The starting design was an 85-residue helical minibinder directed at the antitoxin Xre/MbcA/ParS-like toxin-binding domain-containing protein. All structures and binding effects described here were predicted by computation, and none was measured.

Target sequence (possibly one domain of the protein): MSTAAAPKSRKPSPRPARLAAVADKDPQTWRAAERAQFLIDTVGGVNVLARTLGVSPSQPSRWRSGKEVPSAEVAARLLDLDHVLALAVQSWHPKVVMDWMTTANGFLEGARPLDVLREHGSAEVIDALKATLSGAYA

Starting binder sequence: EFSREDYRTAYEAVFEGKLGDISLEEVFKVAKKYGISEEKLKKNKKKMEKYLKKGDYVNFLRVIIILSADFYKALSIILEILKER

Co-folded model of the target and the binder:
Amino acid sequence: MSTAAAPKSRKPSPRPARLAAVADKDPQTWRAAERAQFLIDTVGGVNVLARTLGVSPSQPSRWRSGKEVPSAEVAARLLDLDHVLALAVQSWHPKVVMDWMTTANGFLEGARPLDVLREHGSAEVIDALKATLSGAYA
Amino acid sequence: EFSREDYRTAYEAVFEGKLGDISLEEVFKVAKKYGISEEKLKKNKKKMEKYLKKGDYVNFLRVIIILSADFYKALSIILEILKER
């Protein structure tokens, strides 16, 4: 059942066959450096990730190569983003995920998930995402 | 000392909600071994308890990262707790 939760985004519902084939659901690929690569790929680039996290453009590449460990505050932001994106890509293509993250969301009282994530961490965003995904199956 | 594979497995288990029941007593015991002050732990006790009770291990890890000031130290704390079972 593809209903109100999925179309609630201004973007189309997840495309059937292509999203079902998303191999990015393999949890065994997650390591600290590989997480940086996953996040870079999902948000659409090193510069995009740096802007999303509020860090210099060189830092995501340095995390990816293992040459730098992020500070605790940045690591917390990385964890928050990883939490939401890792769950969302199990059901949606990265571009759909990012559109959802940046679109006003009724489960968040009209706030954008990315803004809620930055202000309050991942808990409320995960709840909204699960509600959206649950409605897509109802 | 923990291997890179140990850290990867712990992080994946956190995301999958597969850490089992972790008690605050275990958290205080191990975190203090890793140099986190009891004062800081007490200030965050209710938050950690809420997350652990809900099985929200990602947000629990988030708290530990901030308290330990180190991502890998935070994972080490979780691994040590699991090892002591």

The binder rested on the target mainly through helices 1 and 4. On helix 1, R8 lay against target W30, Y11 touched target R35 and L79 and hydrogen-bonded to D82, and F15 covered target L79, D82, H83 and A86. On helix 4, V58, L61, I65 and I66 lined the target helix bearing A72, A76, L79 and H83. Binder R62 formed a salt bridge with target D80, and binder N59 hydrogen-bonded to target S122. Each mutant was compared with the parent sequence, meaning the best design up to that point.

## Mutant 1

Combining Y to F at position 11, E to R at position 12 and V to F at position 58 seemed to diminish predicted affinity, and the parent sequence was kept. No reliable binding mode emerged. Phenylalanine lacks the hydroxyl that linked binder Y11 to target D82, and a ring at position 58 may have crowded target L79 and H83, but the effects were not separated.

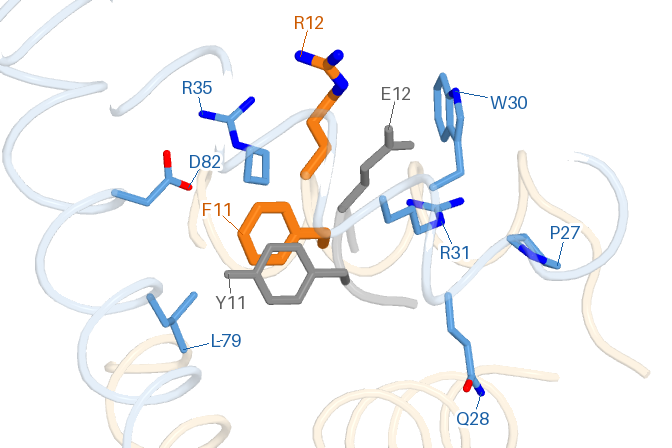
Y to F at position 11 and E to R at position 12, with old side chains gray, new ones orange and target residues, including R35, L79 and D82, blue. Throughout, dashed lines are the polar contacts of just the one model drawn; the text counts only contacts that most of the models share.

## Mutant 2

With Y to R at position 11 and I to Q at position 66, the design was modelled as a weaker binder of uncertain placement, and was discarded. Arginine may have been repelled by target R35, while polar glutamine probably suited the methyl group of target A76 less well than isoleucine had.

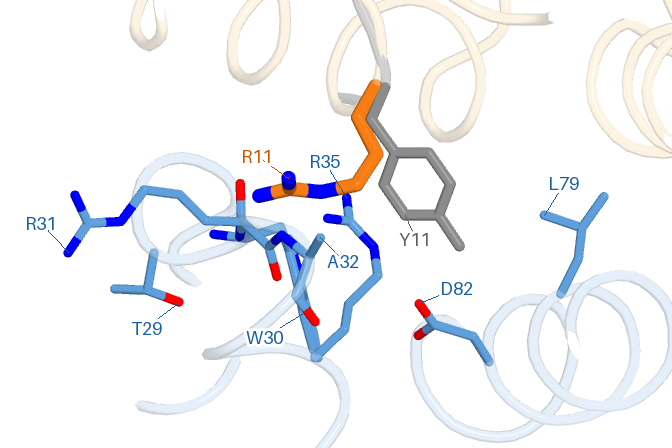
Y to R at position 11, overlaid on the earlier pose near target R31, R35 and D82.

## Mutant 3

In the screen, F to L at position 15 with Y to H at position 72 was predicted to strengthen binding greatly, and this mutant became the parent sequence. The smaller L15 kept only its contact with target D82. On binder helix 5, Y72 had grazed target A32, whereas H72 settled against target P27 and the neighbouring F71 reached target Q28. Better seating of this helix may have outweighed the contacts lost at position 15, although neither substitution was tested alone.

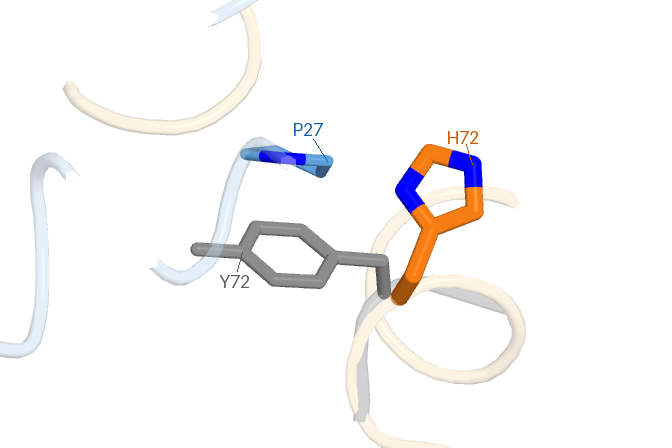
Y to H at position 72 beside target P27, with the old binder overlaid on the new pose.

## Mutant 4

K to F at position 54 with D to E at position 56 appeared to diminish computed affinity sharply and was not retained. The complex became poorly defined. K54, on binder helix 3, had formed a salt bridge with target D127 that phenylalanine could not supply, while binder loop residue D56 had only brushed target H83 and A123.

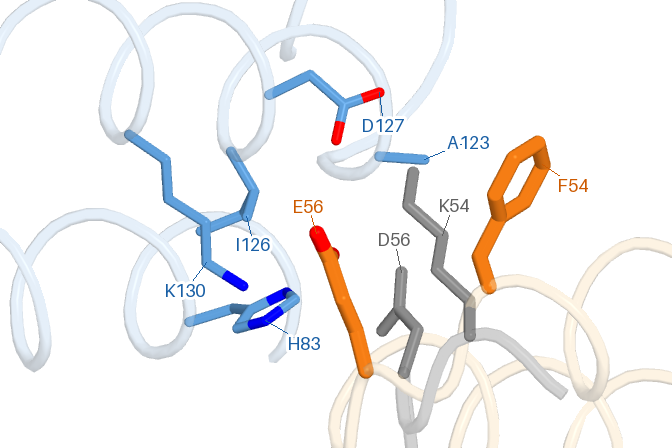
K to F at position 54 and D to E at position 56, overlaid on the earlier pose near target H83, A123 and D127.

## Mutant 5

E to Q at position 16 with L to A at position 61 gave a much weaker predicted binder, which was set aside. It could not be placed reliably. Binder E16 had made no consistent contact, whereas L61 had rested on target L79, so shortening that hydrophobic side chain was the likelier cause.

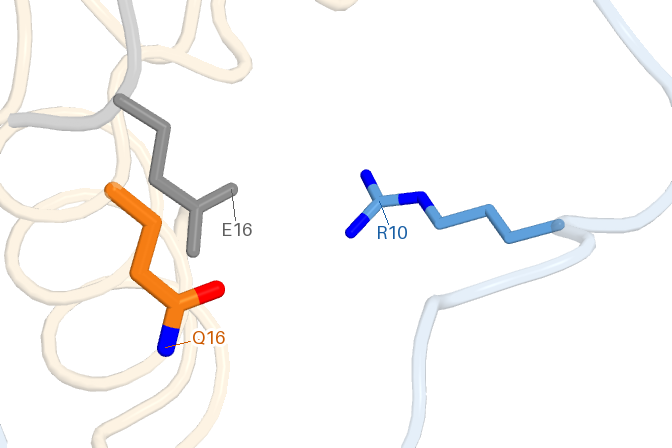
E to Q at position 16, shown with target R10.

## Mutant 6

L to T at position 15 with R to F at position 62 was predicted to weaken binding severely, and the parent sequence stood. No clear arrangement was found. Binder L15 had touched target D82, and binder R62 had lain across target A76 while pairing with D80. An aromatic ring offered bulk but no charge for that pairing.

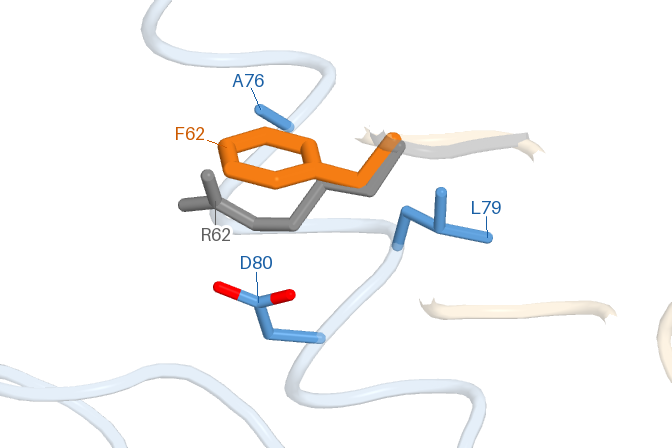
R to F at position 62, overlaid on the earlier pose near target A76, L79 and D80.

## Mutant 7

R to P at position 8 with R to L at position 62 seemed to lower predicted affinity greatly, and both were dropped. The binder's location became uncertain. Proline removed the long side chain that had met target W30 and may have distorted binder helix 1, while leucine could not form the salt bridge to target D80.

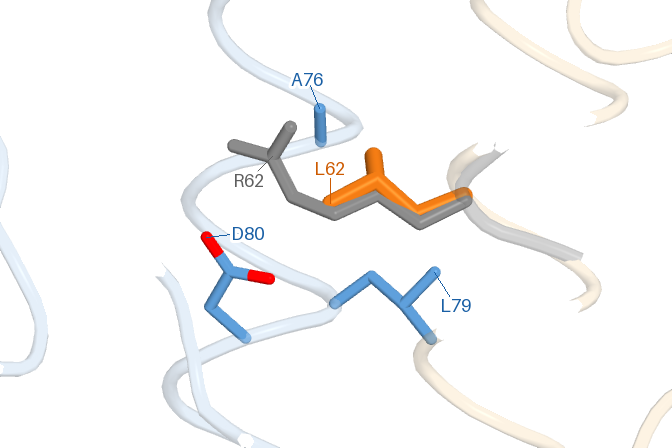
R to L at position 62, overlaid on the earlier pose near target A76, L79 and D80.

## Mutant 8

F to E at position 71 made a stronger predicted binder, which became the parent sequence. Binder F71 had leaned on target Q28 and R31, whereas E71 met target A75 in a shifted pose. Binder Y11, L15 and H72 gained packing against target D82, H83 and Q28, respectively, while Y11 left target R31 and binder K54 lost its salt bridge to target D127. Glutamate may have suited the basic surroundings of target R31, although no salt bridge to it appeared.

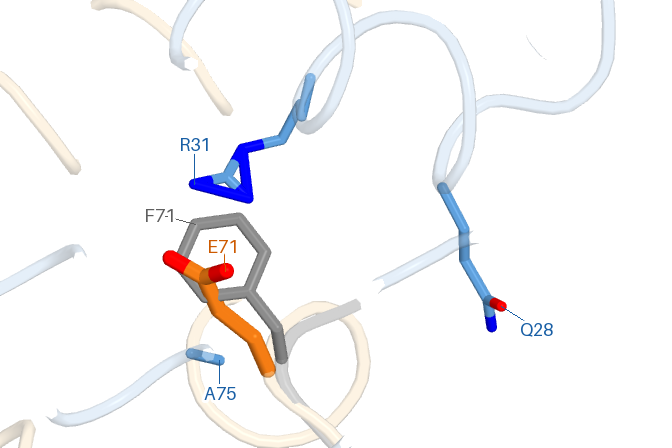
F to E at position 71, shown with target Q28, R31 and A75.

## Mutant 9

E to K at position 12 was predicted to weaken binding greatly and was not adopted. Binder E12 had only skimmed target M1, so direct contacts did not explain why the mutant lacked a dependable pose. Reversing the charge near target R10 and R35 may have turned longer-range attraction into repulsion.

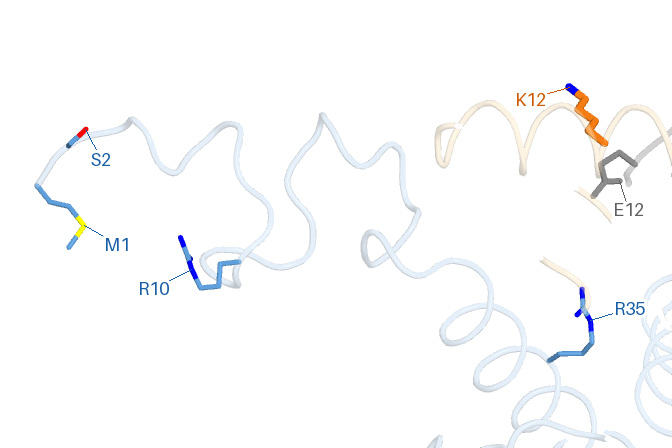
E to K at position 12, shown with target M1, R10 and R35.

## Mutant 10

Y to L at position 11 appeared to cut modelled affinity steeply, so tyrosine stayed. Its ring had fitted against target R35, L79 and D82, with a hydrogen bond to D82, whereas the leucine mutant found no convincing fit. Hydrophobicity alone seemed insufficient at a site that accommodated both a flat ring and a polar tip.

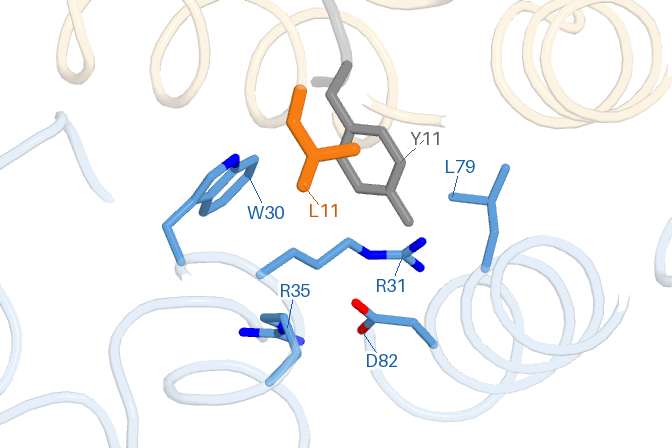
Y to L at position 11, shown with target R35, L79 and D82.

## Mutant 11

Y to R at position 11, E to M at position 12 and R to I at position 62 together yielded a far weaker binder in the model, and none was kept. The binding mode was unresolved. The side chains that had engaged target D82 and D80 were both replaced and the negative charge at position 12 was removed, any of which could have contributed.

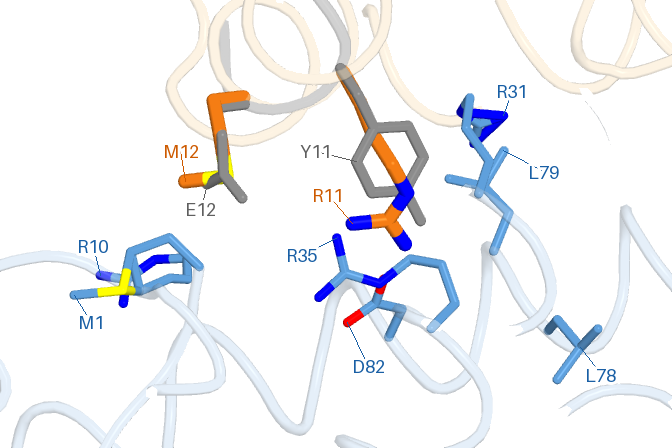
Y to R at position 11 and E to M at position 12, overlaid on the earlier pose near target R10, R35 and D82.

## Mutant 12

R to N at position 62 with E to S at position 71 was predicted to weaken binding greatly, leaving the parent sequence unchanged. No trustworthy complex resulted. The shorter, neutral side chains probably could not replace the charge pair with target D80 or the contact with target A75.

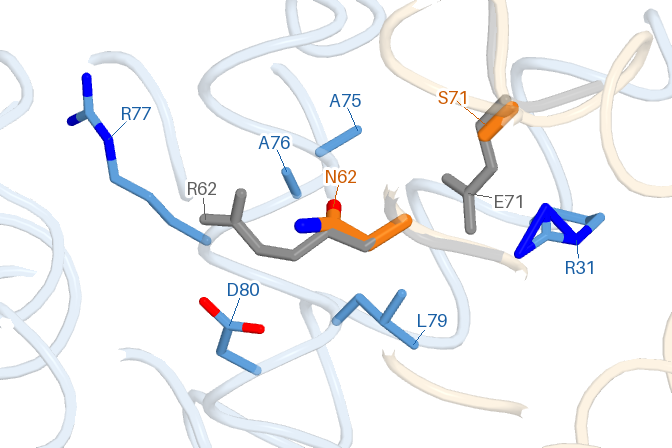
R to N at position 62 and E to S at position 71, overlaid on the earlier pose near target A75, A76 and D80.

## Mutant 13

Y to W at position 11 with E to F at position 71 seemed to diminish predicted affinity sharply and was rejected. Binder W11 kept the hydrogen bond to target D82 and added target W30, and binder F71 spread over target R31, A32, P70 and A75. However, the pose shifted and binder H72 left target P27. The larger rings may have gained local contacts at the expense of the overall fit.

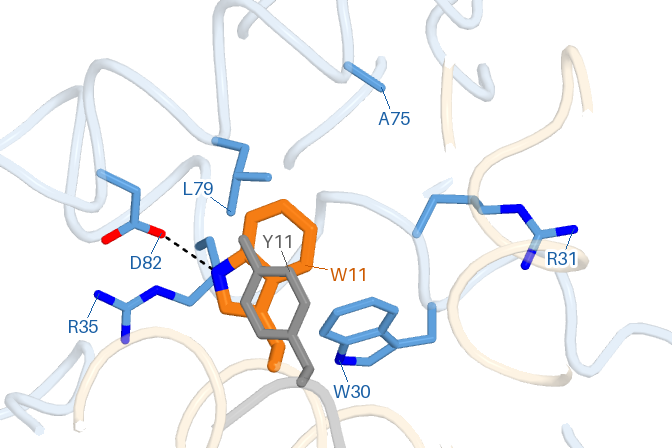
Y to W at position 11, shown with target W30, R35, L79 and D82.

## Mutant 14

R to N at position 62 alone produced a much weaker predicted binder, and arginine was retained. The mutant had no well-defined position on the target, even with binder E71 intact. Asparagine presumably lacked both the length to lie over target A76 and the charge to pair with D80.

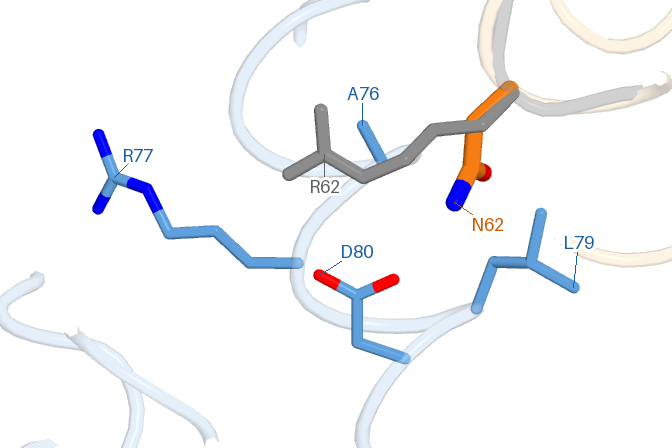
R to N at position 62, overlaid on the earlier pose near target A76, R77 and D80.

## Mutant 15

R to N at position 4, L to F at position 15 and I to L at position 66 were together predicted to strengthen binding, and all entered the parent sequence. On binder helix 1, R4 had touched target W30, paired with D24 and hydrogen-bonded to the A23 backbone, but lay near the like charge of target R15. N4 instead hydrogen-bonded to the backbones of target A23 and K25 and rested on P27.

Binder L15 had contacted only target H83, whereas the restored F15 also covered L79, D82 and A86. Binder L66 sat against target E73 and A76, which isoleucine had scarcely reached. Elsewhere, binder R62 regained target L79 and binder Y11 lost its packing against target D82, though not its hydrogen bond. The gain could not be assigned to any one substitution.

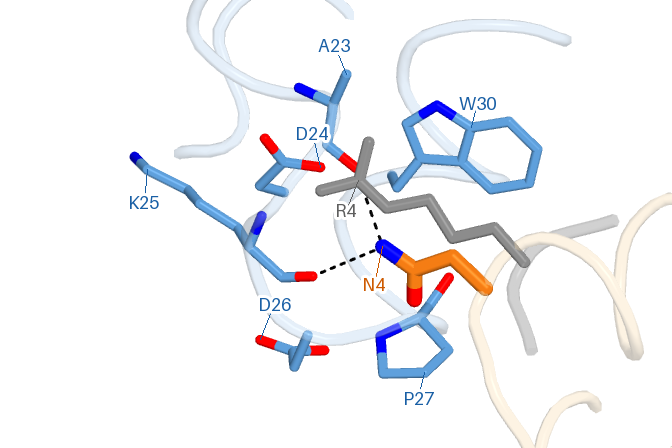
R to N at position 4, shown with target A23, D24, K25 and P27.

## Mutant 16

N to D at position 4 appeared to reduce computed affinity greatly and was not carried forward. The hydrogen bonds to target A23 and K25 disappeared, contact with P27 became marginal, and binder F15 lost target A86. Unlike asparagine or arginine, aspartate cannot donate a side-chain hydrogen bond to a backbone carbonyl, and target D24 and D26 may also have repelled it.

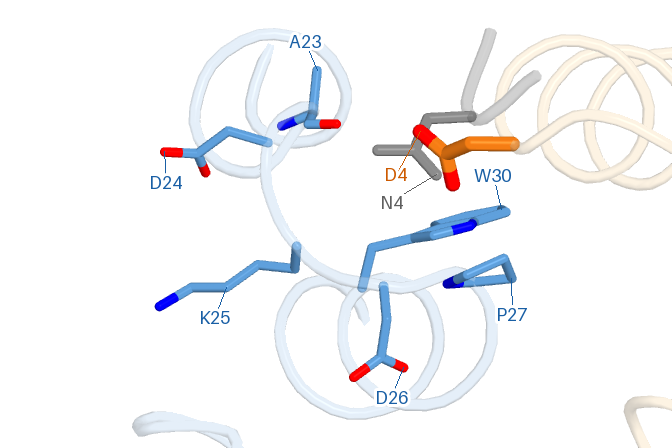
N to D at position 4, shown with target A23, D24, K25 and D26.

## Mutant 17

With R to T at position 62, the design was expected to be a far weaker binder and was discarded. It could not be positioned with confidence. Arginine had spanned target A76, L79 and D80, and threonine, like every other replacement tried here, lacked the positive charge for the salt bridge.

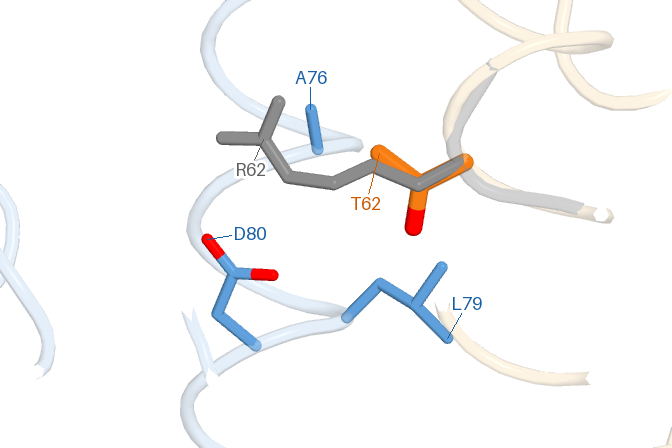
R to T at position 62, overlaid on the earlier pose near target A76, L79 and D80.

## Mutant 18

Y to Q at position 7 was predicted to weaken binding greatly, and tyrosine was kept. On binder helix 1, Y7 had pressed against target P27, whereas Q7 merely grazed target W30 and R31. The binder moved, and its H72 also lost target P27. Aromatic rings pack well against proline, which suggested that Y7 had helped hold this part of the interface in register.

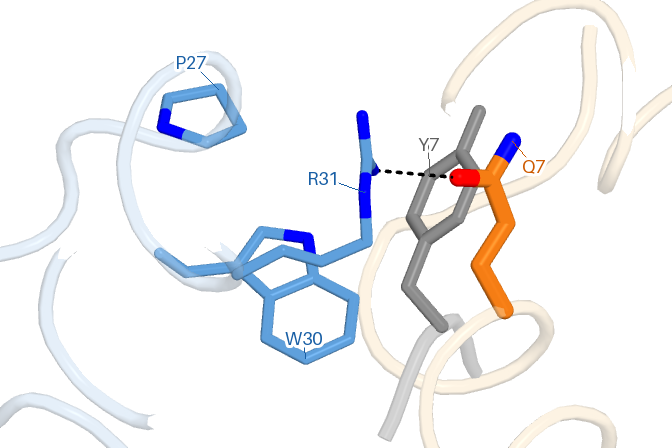
Y to Q at position 7, shown with target P27, W30 and R31.

## Final design and target preferences

Mutant 15 was the best design overall and was predicted to bind far better than the start, with a confidently modelled interface. It carried R to N at position 4, I to L at position 66, F to E at position 71 and Y to H at position 72, with position 15 back at phenylalanine.

Final binder sequence: EFSNEDYRTAYEAVFEGKLGDISLEEVFKVAKKYGISEEKLKKNKKKMEKYLKKGDYVNFLRVIILLSADEHKALSIILEILKER

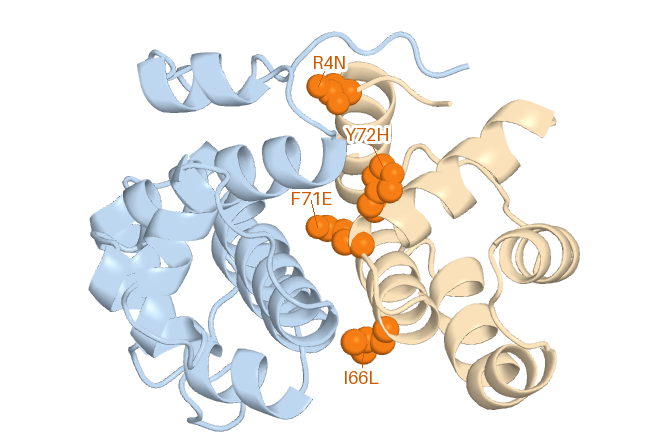
The final complex, with the target pale blue, the binder pale orange and side chains that differ from the start as orange spheres.

The predictions favored hydrophobic cover of the target helix around A76, L79 and H83, supplied by binder F15, V58, L61, I65 and L66, although leucine at position 15 also appeared in improved designs. The acidic residues on that helix were best matched by specific partners: arginine at binder position 62 for target D80, and tyrosine at position 11 for target D82.

Around target A23 to Q28, the models favored a neutral hydrogen-bond donor at binder position 4 and an aromatic ring at position 7. Histidine at position 72 joined them on target P27, though its benefit was never isolated. Glutamate was preferred to phenylalanine at binder position 71 and to lysine at position 12. The predictions argued against replacing binder R62 or Y11, against a negative charge at position 4 or a positive one at position 12, and against enlarging positions 11 and 71 together, even when that added contacts.